Student: The target is a nucleotide excision repair protein from Pseudomonas otitidis, possibly just one domain: MAPDIPQDEDERWEWVKYQLRTRGHSLAEVARRLGVSSAAVKNAKRQPYPRVERAIAALLELAPAQLWPERRHPTLGTTGPSTASNVRTTVASDEED

The starting nanobody, numbered sequentially like the target, is: QVQLQESGGGLVEAGGSLRLSCLGSGLISDFLLVGWFRQAPGKEREFVASISMRRGITNYADSVKGRFTISRDNAKNTVYLQMSSLKPEDTAVYYCAGTDENFDDVWGQGTQVTVSS

Computed backbone of the complex, before any changes:
């Protein structure tokens, strides 16, 4: 286990905000650099949002799996209409037996 | 944007060792984070290890702690994964990935590692 990351969802989000701040970063910076609203960034608090998770983790020098061990770890290519890959070729999509 | 290419995969006996390399087409140190992921047949891709490019902070999945070591050699523009005490369950395609300054992931093509028992 890396540093003392809170396991509680609400406490973890506050810890993330604090850690970003002490490194000179912020969730507002994440929103700006990703080109999304601050409200969109906050969605990562309660539900999977791979691109935001990657951004936060990278700024904290951690892998996303360490911050959100209970979530599916993100696959690349989910930040846009990747219709051929997400719709038809996504491996985890209803795993053909 | 910098591209990544893995090498060093192959067939190895259980208990053996193997070193994977991840070479950047441009400066690999321009990534914020570089890591290794793996995907076994019929399973989801899973995190293996990562290294932050500024400070060299390393992180590992519990399943590989003590057996795998991620490192970087900026002079050779390469990130390595040294795998030791390999087990059949380590069999997978191993991918190198980097998170760039725009927080986009760049993925290599993957290299097959097969551990025979």

Tutor: All structures and binding effects here are computed, not measured in a laboratory.

Student: Briefly: S52T and binding?

Tutor: Impairs it, by prediction. The binder's Ser52, in CDR2, hydrogen-bonds to the target's Glu61 and rests against it. With threonine, the variant has no reliable placement. The hydroxyl remains, so perhaps the added methyl crowds a tight spot.

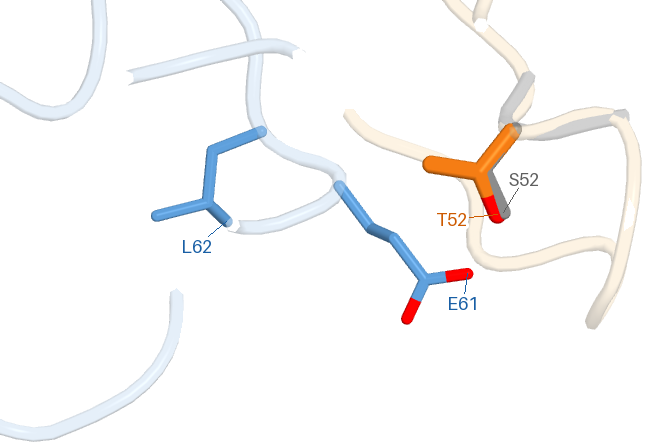
S52T on the earlier pose near target Glu61 and Leu62, with the old side chain gray, the new orange and the target blue. Throughout, dashed lines are the polar contacts of just the one model drawn; the text follows the consensus of the predictions, so the two can differ.

Student: If the incumbent, our best design so far, acquires N59Q+F103L, which direction would binding move?

Tutor: Downward, the model expects, and the docking becomes uncertain. Asn59 in CDR2 hydrogen-bonds to the target's Glu61 backbone and Gln66, while Phe103 in CDR3 nestles against target Arg33, Leu34, Ala55 and Leu59. Glutamine may overreach or leucine may underfill that patch; this variant cannot say which.

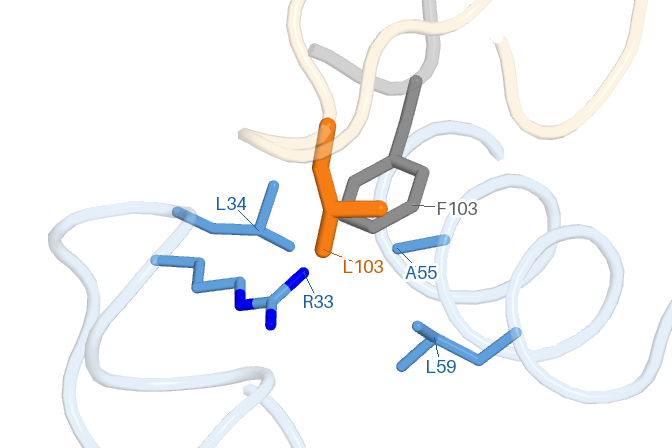
F103L with target Arg33, Leu34, Ala55 and Leu59.

Student: If you tried I57R+D104P, what would you anticipate?

Tutor: A predicted decline, with no dependable pose. The binder's Ile57 leans on target Glu61, and its Asp104 forms a salt bridge with target Arg51. Proline removes that charge and constrains CDR3, while arginine adds bulk to CDR2. Either could be responsible.

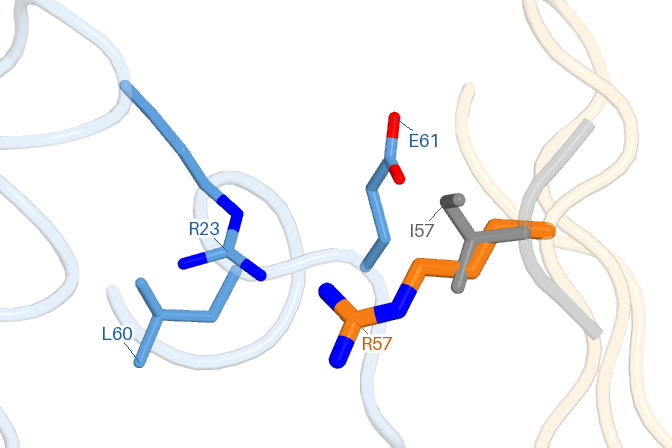
I57R with target Arg23, Leu60 and Glu61.

Student: What does S50R+V106I do to binding?

Tutor: Impairs it, in the prediction. The binder's Ser50 only grazes target Ala63, and Val106 has no consistent partner. The variant finds no convincing position. Arginine may be too large there, but the edits are not separated.

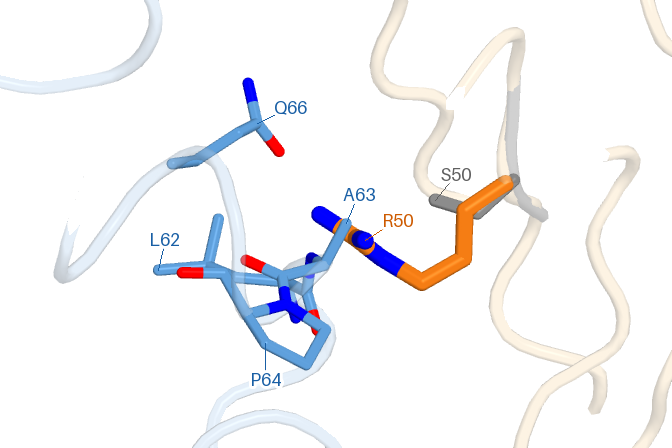
S50R on the earlier pose, with target Leu62, Ala63, Pro64 and Gln66.

Student: Suppose the incumbent acquires R55Y. Which way does binding go?

Tutor: Downward, by prediction. Arg55 in CDR2 makes a salt bridge with target Glu61, although it also lies near the target's positive Arg23. Tyrosine leaves the docking unresolved, possibly because it gives up the bridge without supplying a polar substitute.

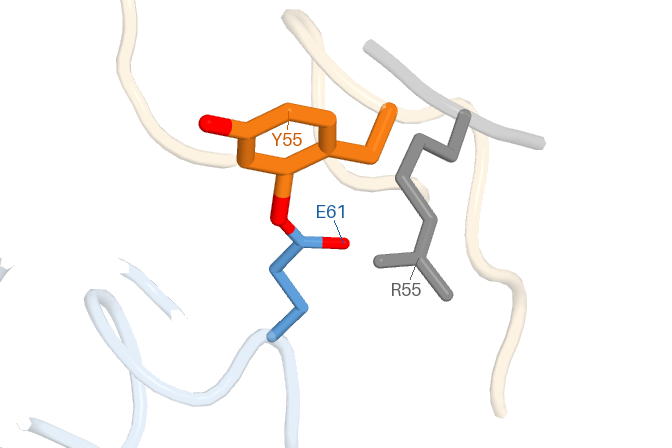
R55Y with target Glu61.

Student: What would you anticipate from T99L?

Tutor: A computed decline. Thr99 in CDR3 merely brushes target Ala58, and the leucine variant cannot be placed with confidence. So faint a contact does not explain the loss.

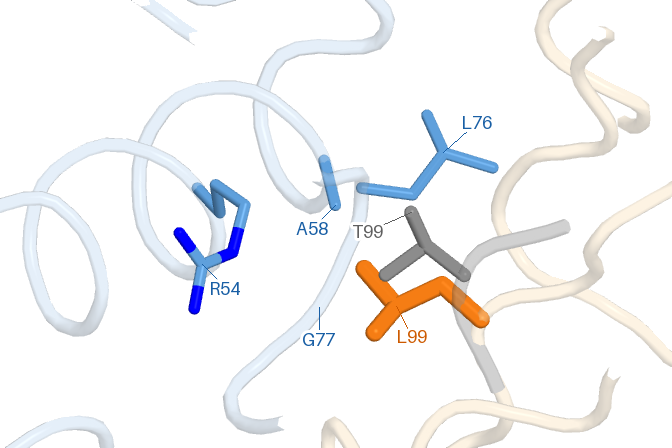
T99L with target Arg54, Ala58, Leu76 and Gly77.

Student: Briefly: L32S+N59Q?

Tutor: Predicted to impair binding, with no trustworthy pose. Leu32 in CDR1 covers target Ala58, a nonpolar contact that serine is poorly suited to keep. Asn59's hydrogen bonds are again at stake. Both variants carrying N59Q fare worse, which casts suspicion on it without isolating it.

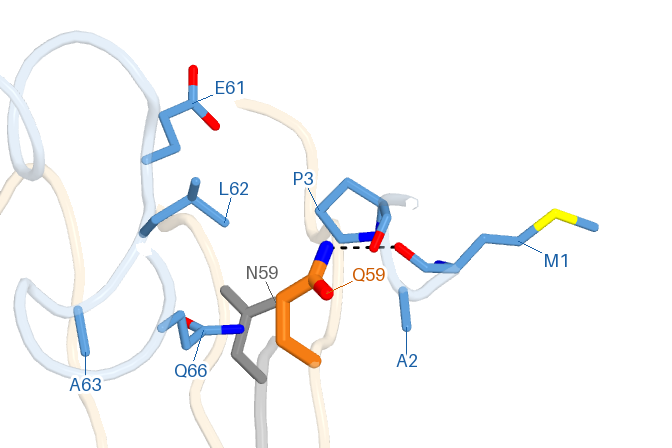
N59Q with target Glu61, Leu62, Ala63 and Gln66, plus the target's N-terminal residues.

Student: If the incumbent acquires R55H, where does binding move?

Tutor: Upward, the model expects, so this becomes the incumbent. His55 replaces the salt bridge to target Glu61 with hydrogen bonding, including a backbone bond, and still lies against it. The pose shifts, and the binder's Asn59 loses its bond to target Gln66. Histidine plausibly keeps a polar grip on Glu61 while easing repulsion from target Arg23.

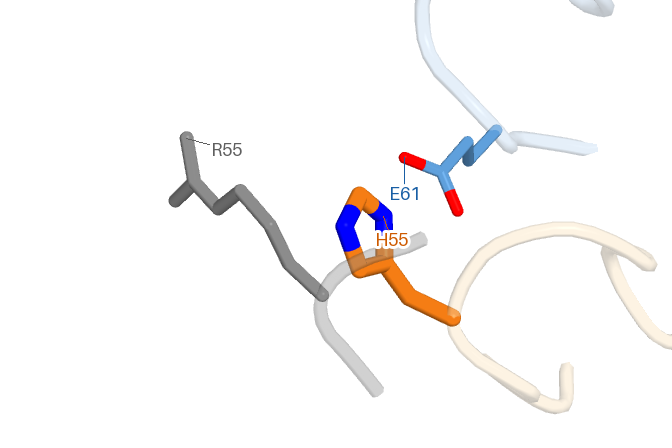
R55H with target Glu61.

Student: If you tried I57V+D105E next, what would you expect?

Tutor: A predicted improvement, and both edits carry forward. Val57 touches target Glu61 as isoleucine did. Glu105 stays against target Arg54 but lacks aspartate's salt bridge. As the binder shifts, its Leu33 reaches target Glu61 and Ala63 and its Phe47 reaches target Gln66, while His55 loses its backbone bond. Better overall seating may explain the gain; neither edit can claim it alone.

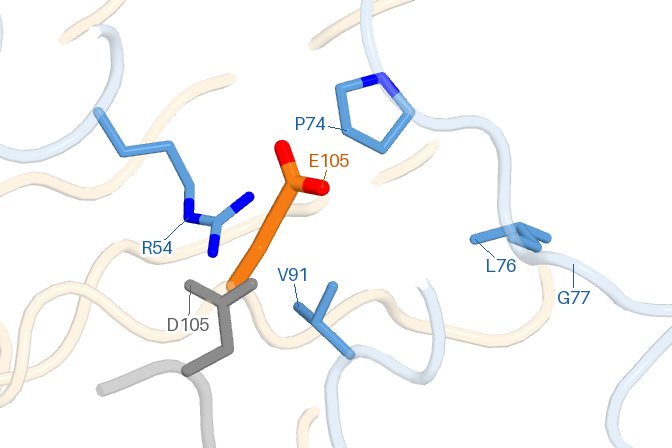
D105E with target Arg54, Pro74, Leu76, Gly77 and Val91.

Student: L33M and binding?

Tutor: Improves it, by prediction, and the incumbent keeps it. Leu33 in CDR1 lies against target Glu61, Leu62 and Ala63; methionine trades Ala63 for Ala58. The pose adjusts, bringing the binder's Asn59 onto target Leu62 and its Thr99 onto target Arg54. A flexible, unbranched side chain may follow this surface more closely.

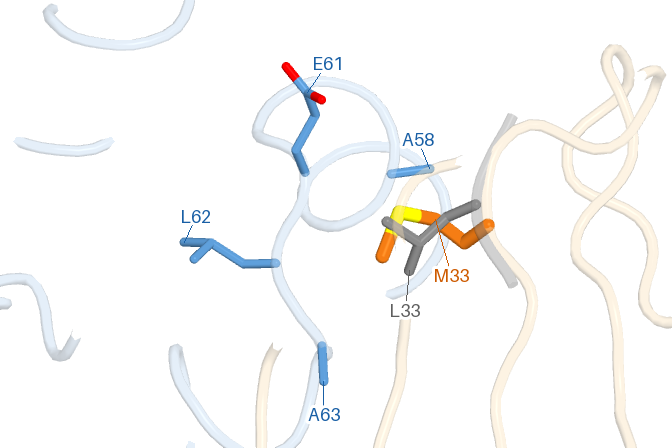
L33M with target Ala58, Glu61, Leu62 and Ala63.

Student: With D104E+E105Y added, which direction would binding take?

Tutor: Upward in the model, giving a new incumbent. Asp104 bridges to target Arg51, whereas the longer Glu104 reaches Arg54 as well. Glu105, which in the preceding pose does bridge to Arg54, becomes a tyrosine lying against target Arg54 and Thr75. The binder shifts, losing the packing of its Glu44 on target Arg72 and its Thr99 on target Arg54. Position 104 seems to take over the charge pairing while 105 supplies a broad ring.

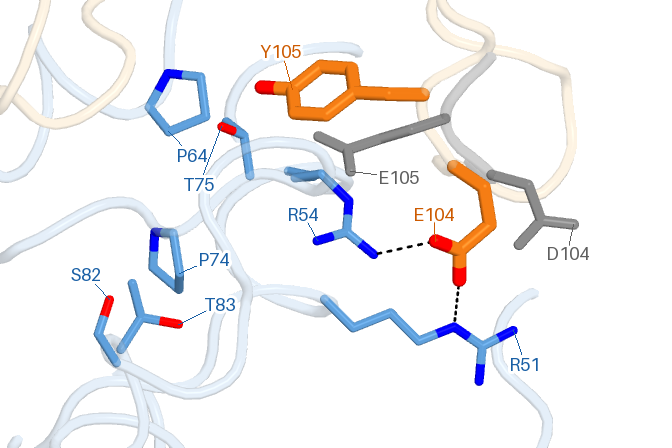
D104E+E105Y with target Arg51, Arg54, Thr75 and nearby residues.

Student: What would you anticipate from E104D?

Tutor: Essentially no predicted change, so Glu104 stays. Aspartate keeps the salt bridge to target Arg54 and drops the one to Arg51. Either acid apparently serves, which suggests that Tyr105 supplies most of the previous gain.

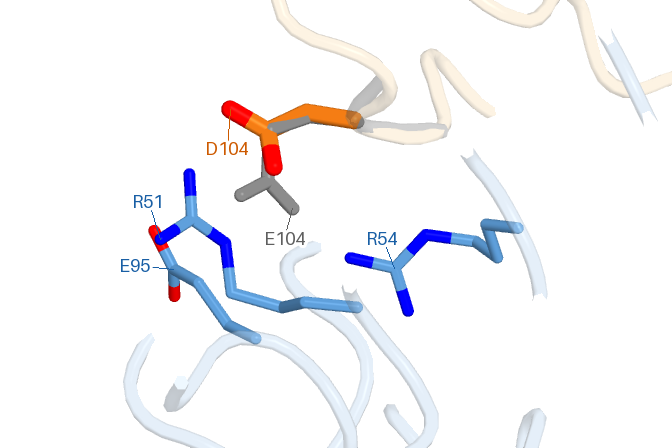
E104D, with the old binder laid onto the new pose, near target Arg51, Arg54 and Glu95.

Student: Briefly: M33L+Y105E?

Tutor: Impairs predicted binding, so the incumbent stands. Met33 now touches target Ala58 and Glu61; leucine gives up Ala58 for Leu62 and Ala63. Glu105 keeps target Arg54 but loses Thr75. In the shifted pose, the binder's Glu44 and Phe47 regain packing, while its Asn59 leaves target Leu62. This fits the earlier gains at 33 and 105, though their shares cannot be separated.

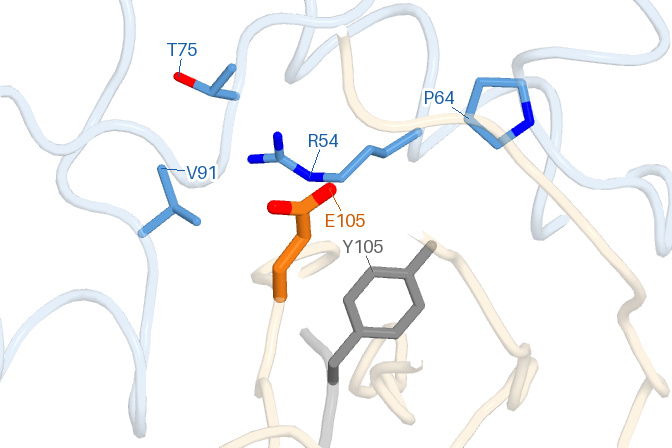
Y105E with target Arg54, Pro64, Thr75 and Val91.

Student: If the incumbent acquires E101Q, where does binding go?

Tutor: Probably nowhere; the prediction stays flat and the edit is not kept. Glu101 in CDR3 holds target Arg33 through a backbone hydrogen bond. Glutamine preserves that and adds further hydrogen bonding to Arg33, without evident benefit. The negative charge looks dispensable here.

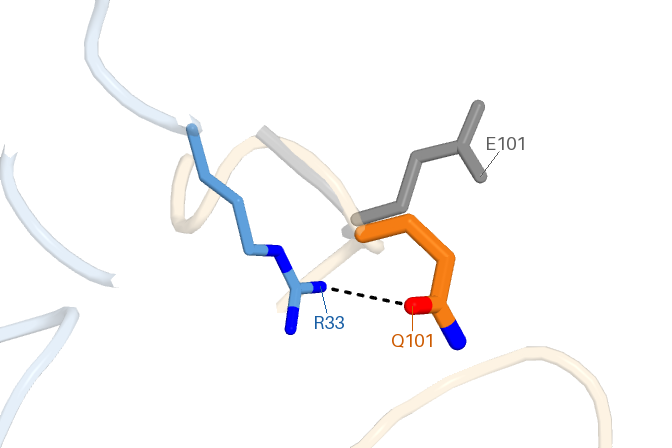
E101Q with target Arg33.

Student: And if you tried S52K?

Tutor: A large predicted decline. Ser52's hydrogen bond to target Glu61 gives way to a variant with no credible docking. Lysine might seem a natural partner for glutamate, but since threonine also does worse, the likelier reading is that this position has room only for something small.

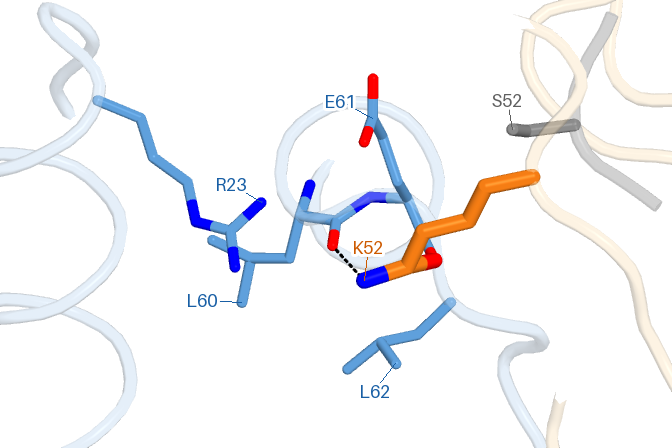
S52K with target Arg23, Leu60, Glu61 and Leu62.

Student: N102D and binding?

Tutor: No appreciable effect is predicted, so Asn102 remains. This CDR3 residue only skims target Leu34 and Arg51, and aspartate skims just Leu34. Elsewhere, the binder's Leu32 slips off target Ala58. The new charge finds no salt bridge, which may be why it earns nothing.

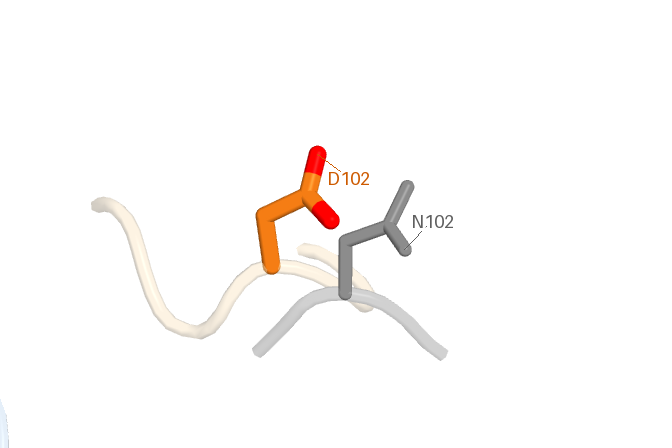
N102D, with no target residue close enough to be drawn.

Student: Suppose the incumbent acquires N59D. Which way does binding move?

Tutor: Sharply downward, the model expects. In the incumbent, Asn59 hydrogen-bonds to the target's Glu61 backbone and Gln66, and rests on Leu62 and Gln66. Aspartate retains only the packing on Gln66. The pose shifts, and the binder's Trp107 leaves target Thr75. Aspartate lacks the amide's hydrogen-bond donor and puts negative charge near Glu61, both plausible causes.

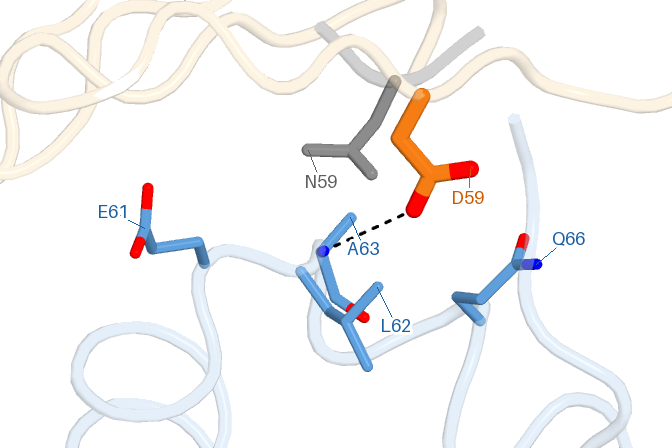
N59D with target Glu61, Leu62, Ala63 and Gln66.

Student: What outcome would you anticipate for T99I?

Tutor: Essentially no computed change, and Thr99 stays. Threonine grazes target Ala58; isoleucine, in a shifted pose, grazes Arg54 too. Leucine did worse in the starting design, but the background differs, so we cannot conclude that side-chain shape makes the difference.

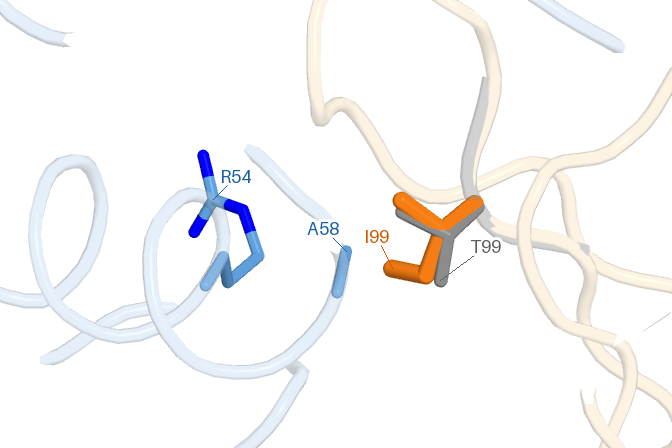
T99I, with the old binder laid onto the new pose, near target Arg54 and Ala58.

Student: Briefly: H55Y?

Tutor: Greatly impairs predicted binding. Tyrosine still lies against target Glu61 but loses histidine's hydrogen bond. The binder shifts, and its Leu32 leaves target Ala58. Arginine and histidine both make polar contact with Glu61 and both outperform tyrosine, so packing alone seems insufficient.

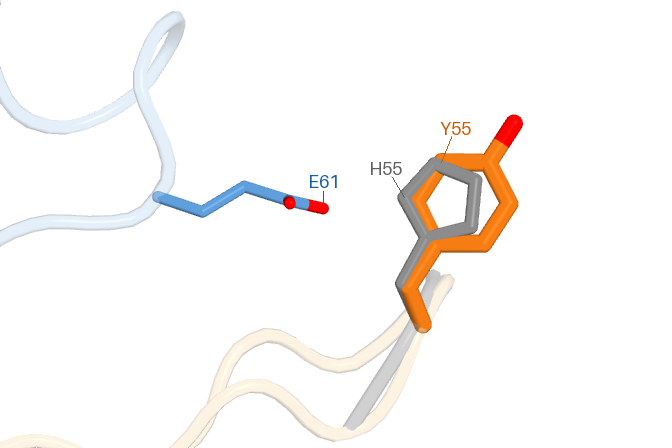
H55Y, with the old binder laid onto the new pose, near target Glu61.

Student: Which design comes out best overall?

Tutor: The incumbent, which carries L33M+R55H+I57V+D104E+D105Y relative to the start. It is predicted to bind far better, with a confidently modelled interface. Its sequence is: QVQLQESGGGLVEAGGSLRLSCLGSGLISDFLMVGWFRQAPGKEREFVASISMRHGVTNYADSVKGRFTISRDNAKNTVYLQMSSLKPEDTAVYYCAGTDENFEYVWGQGTQVTVSS

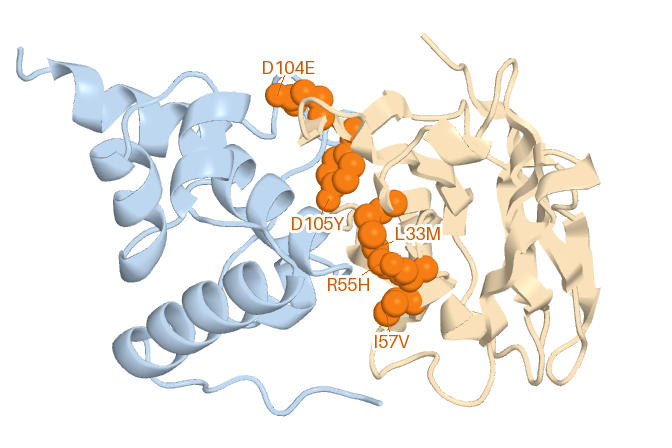
The whole final complex, with the target pale blue, the binder pale orange and side chains that differ from the start as orange spheres.

Student: What does this target want from a binder?

Tutor: The predictions favor precise hydrogen bonding around the target's Glu61. CDR2 provides it through a small Ser52, a compact polar His55 and the amide of Asn59, which also engages target Gln66. Val57 packs alongside.

They also favor nonpolar cover for the target's helical surface: Leu32 and Met33 on its Ala58, and Phe103 across its Arg33, Leu34, Ala55, Ala58 and Leu59, although Leu32 and Phe103 are never edited alone. Near target Arg51 and Arg54, either acid suits binder position 104, with tyrosine at 105 lying against target Arg54 and Thr75. The framework contributes too, with Glu44 pairing with target Arg72, Phe47 on target Ala63 and Trp107 on target Thr75.

The predictions argue against enlarging Ser52, placing tyrosine at 55 or putting an acid at 59, and they cast doubt on glutamine at 59 and leucine at 99. The charge edits at 101 and 102 bring no predicted gain.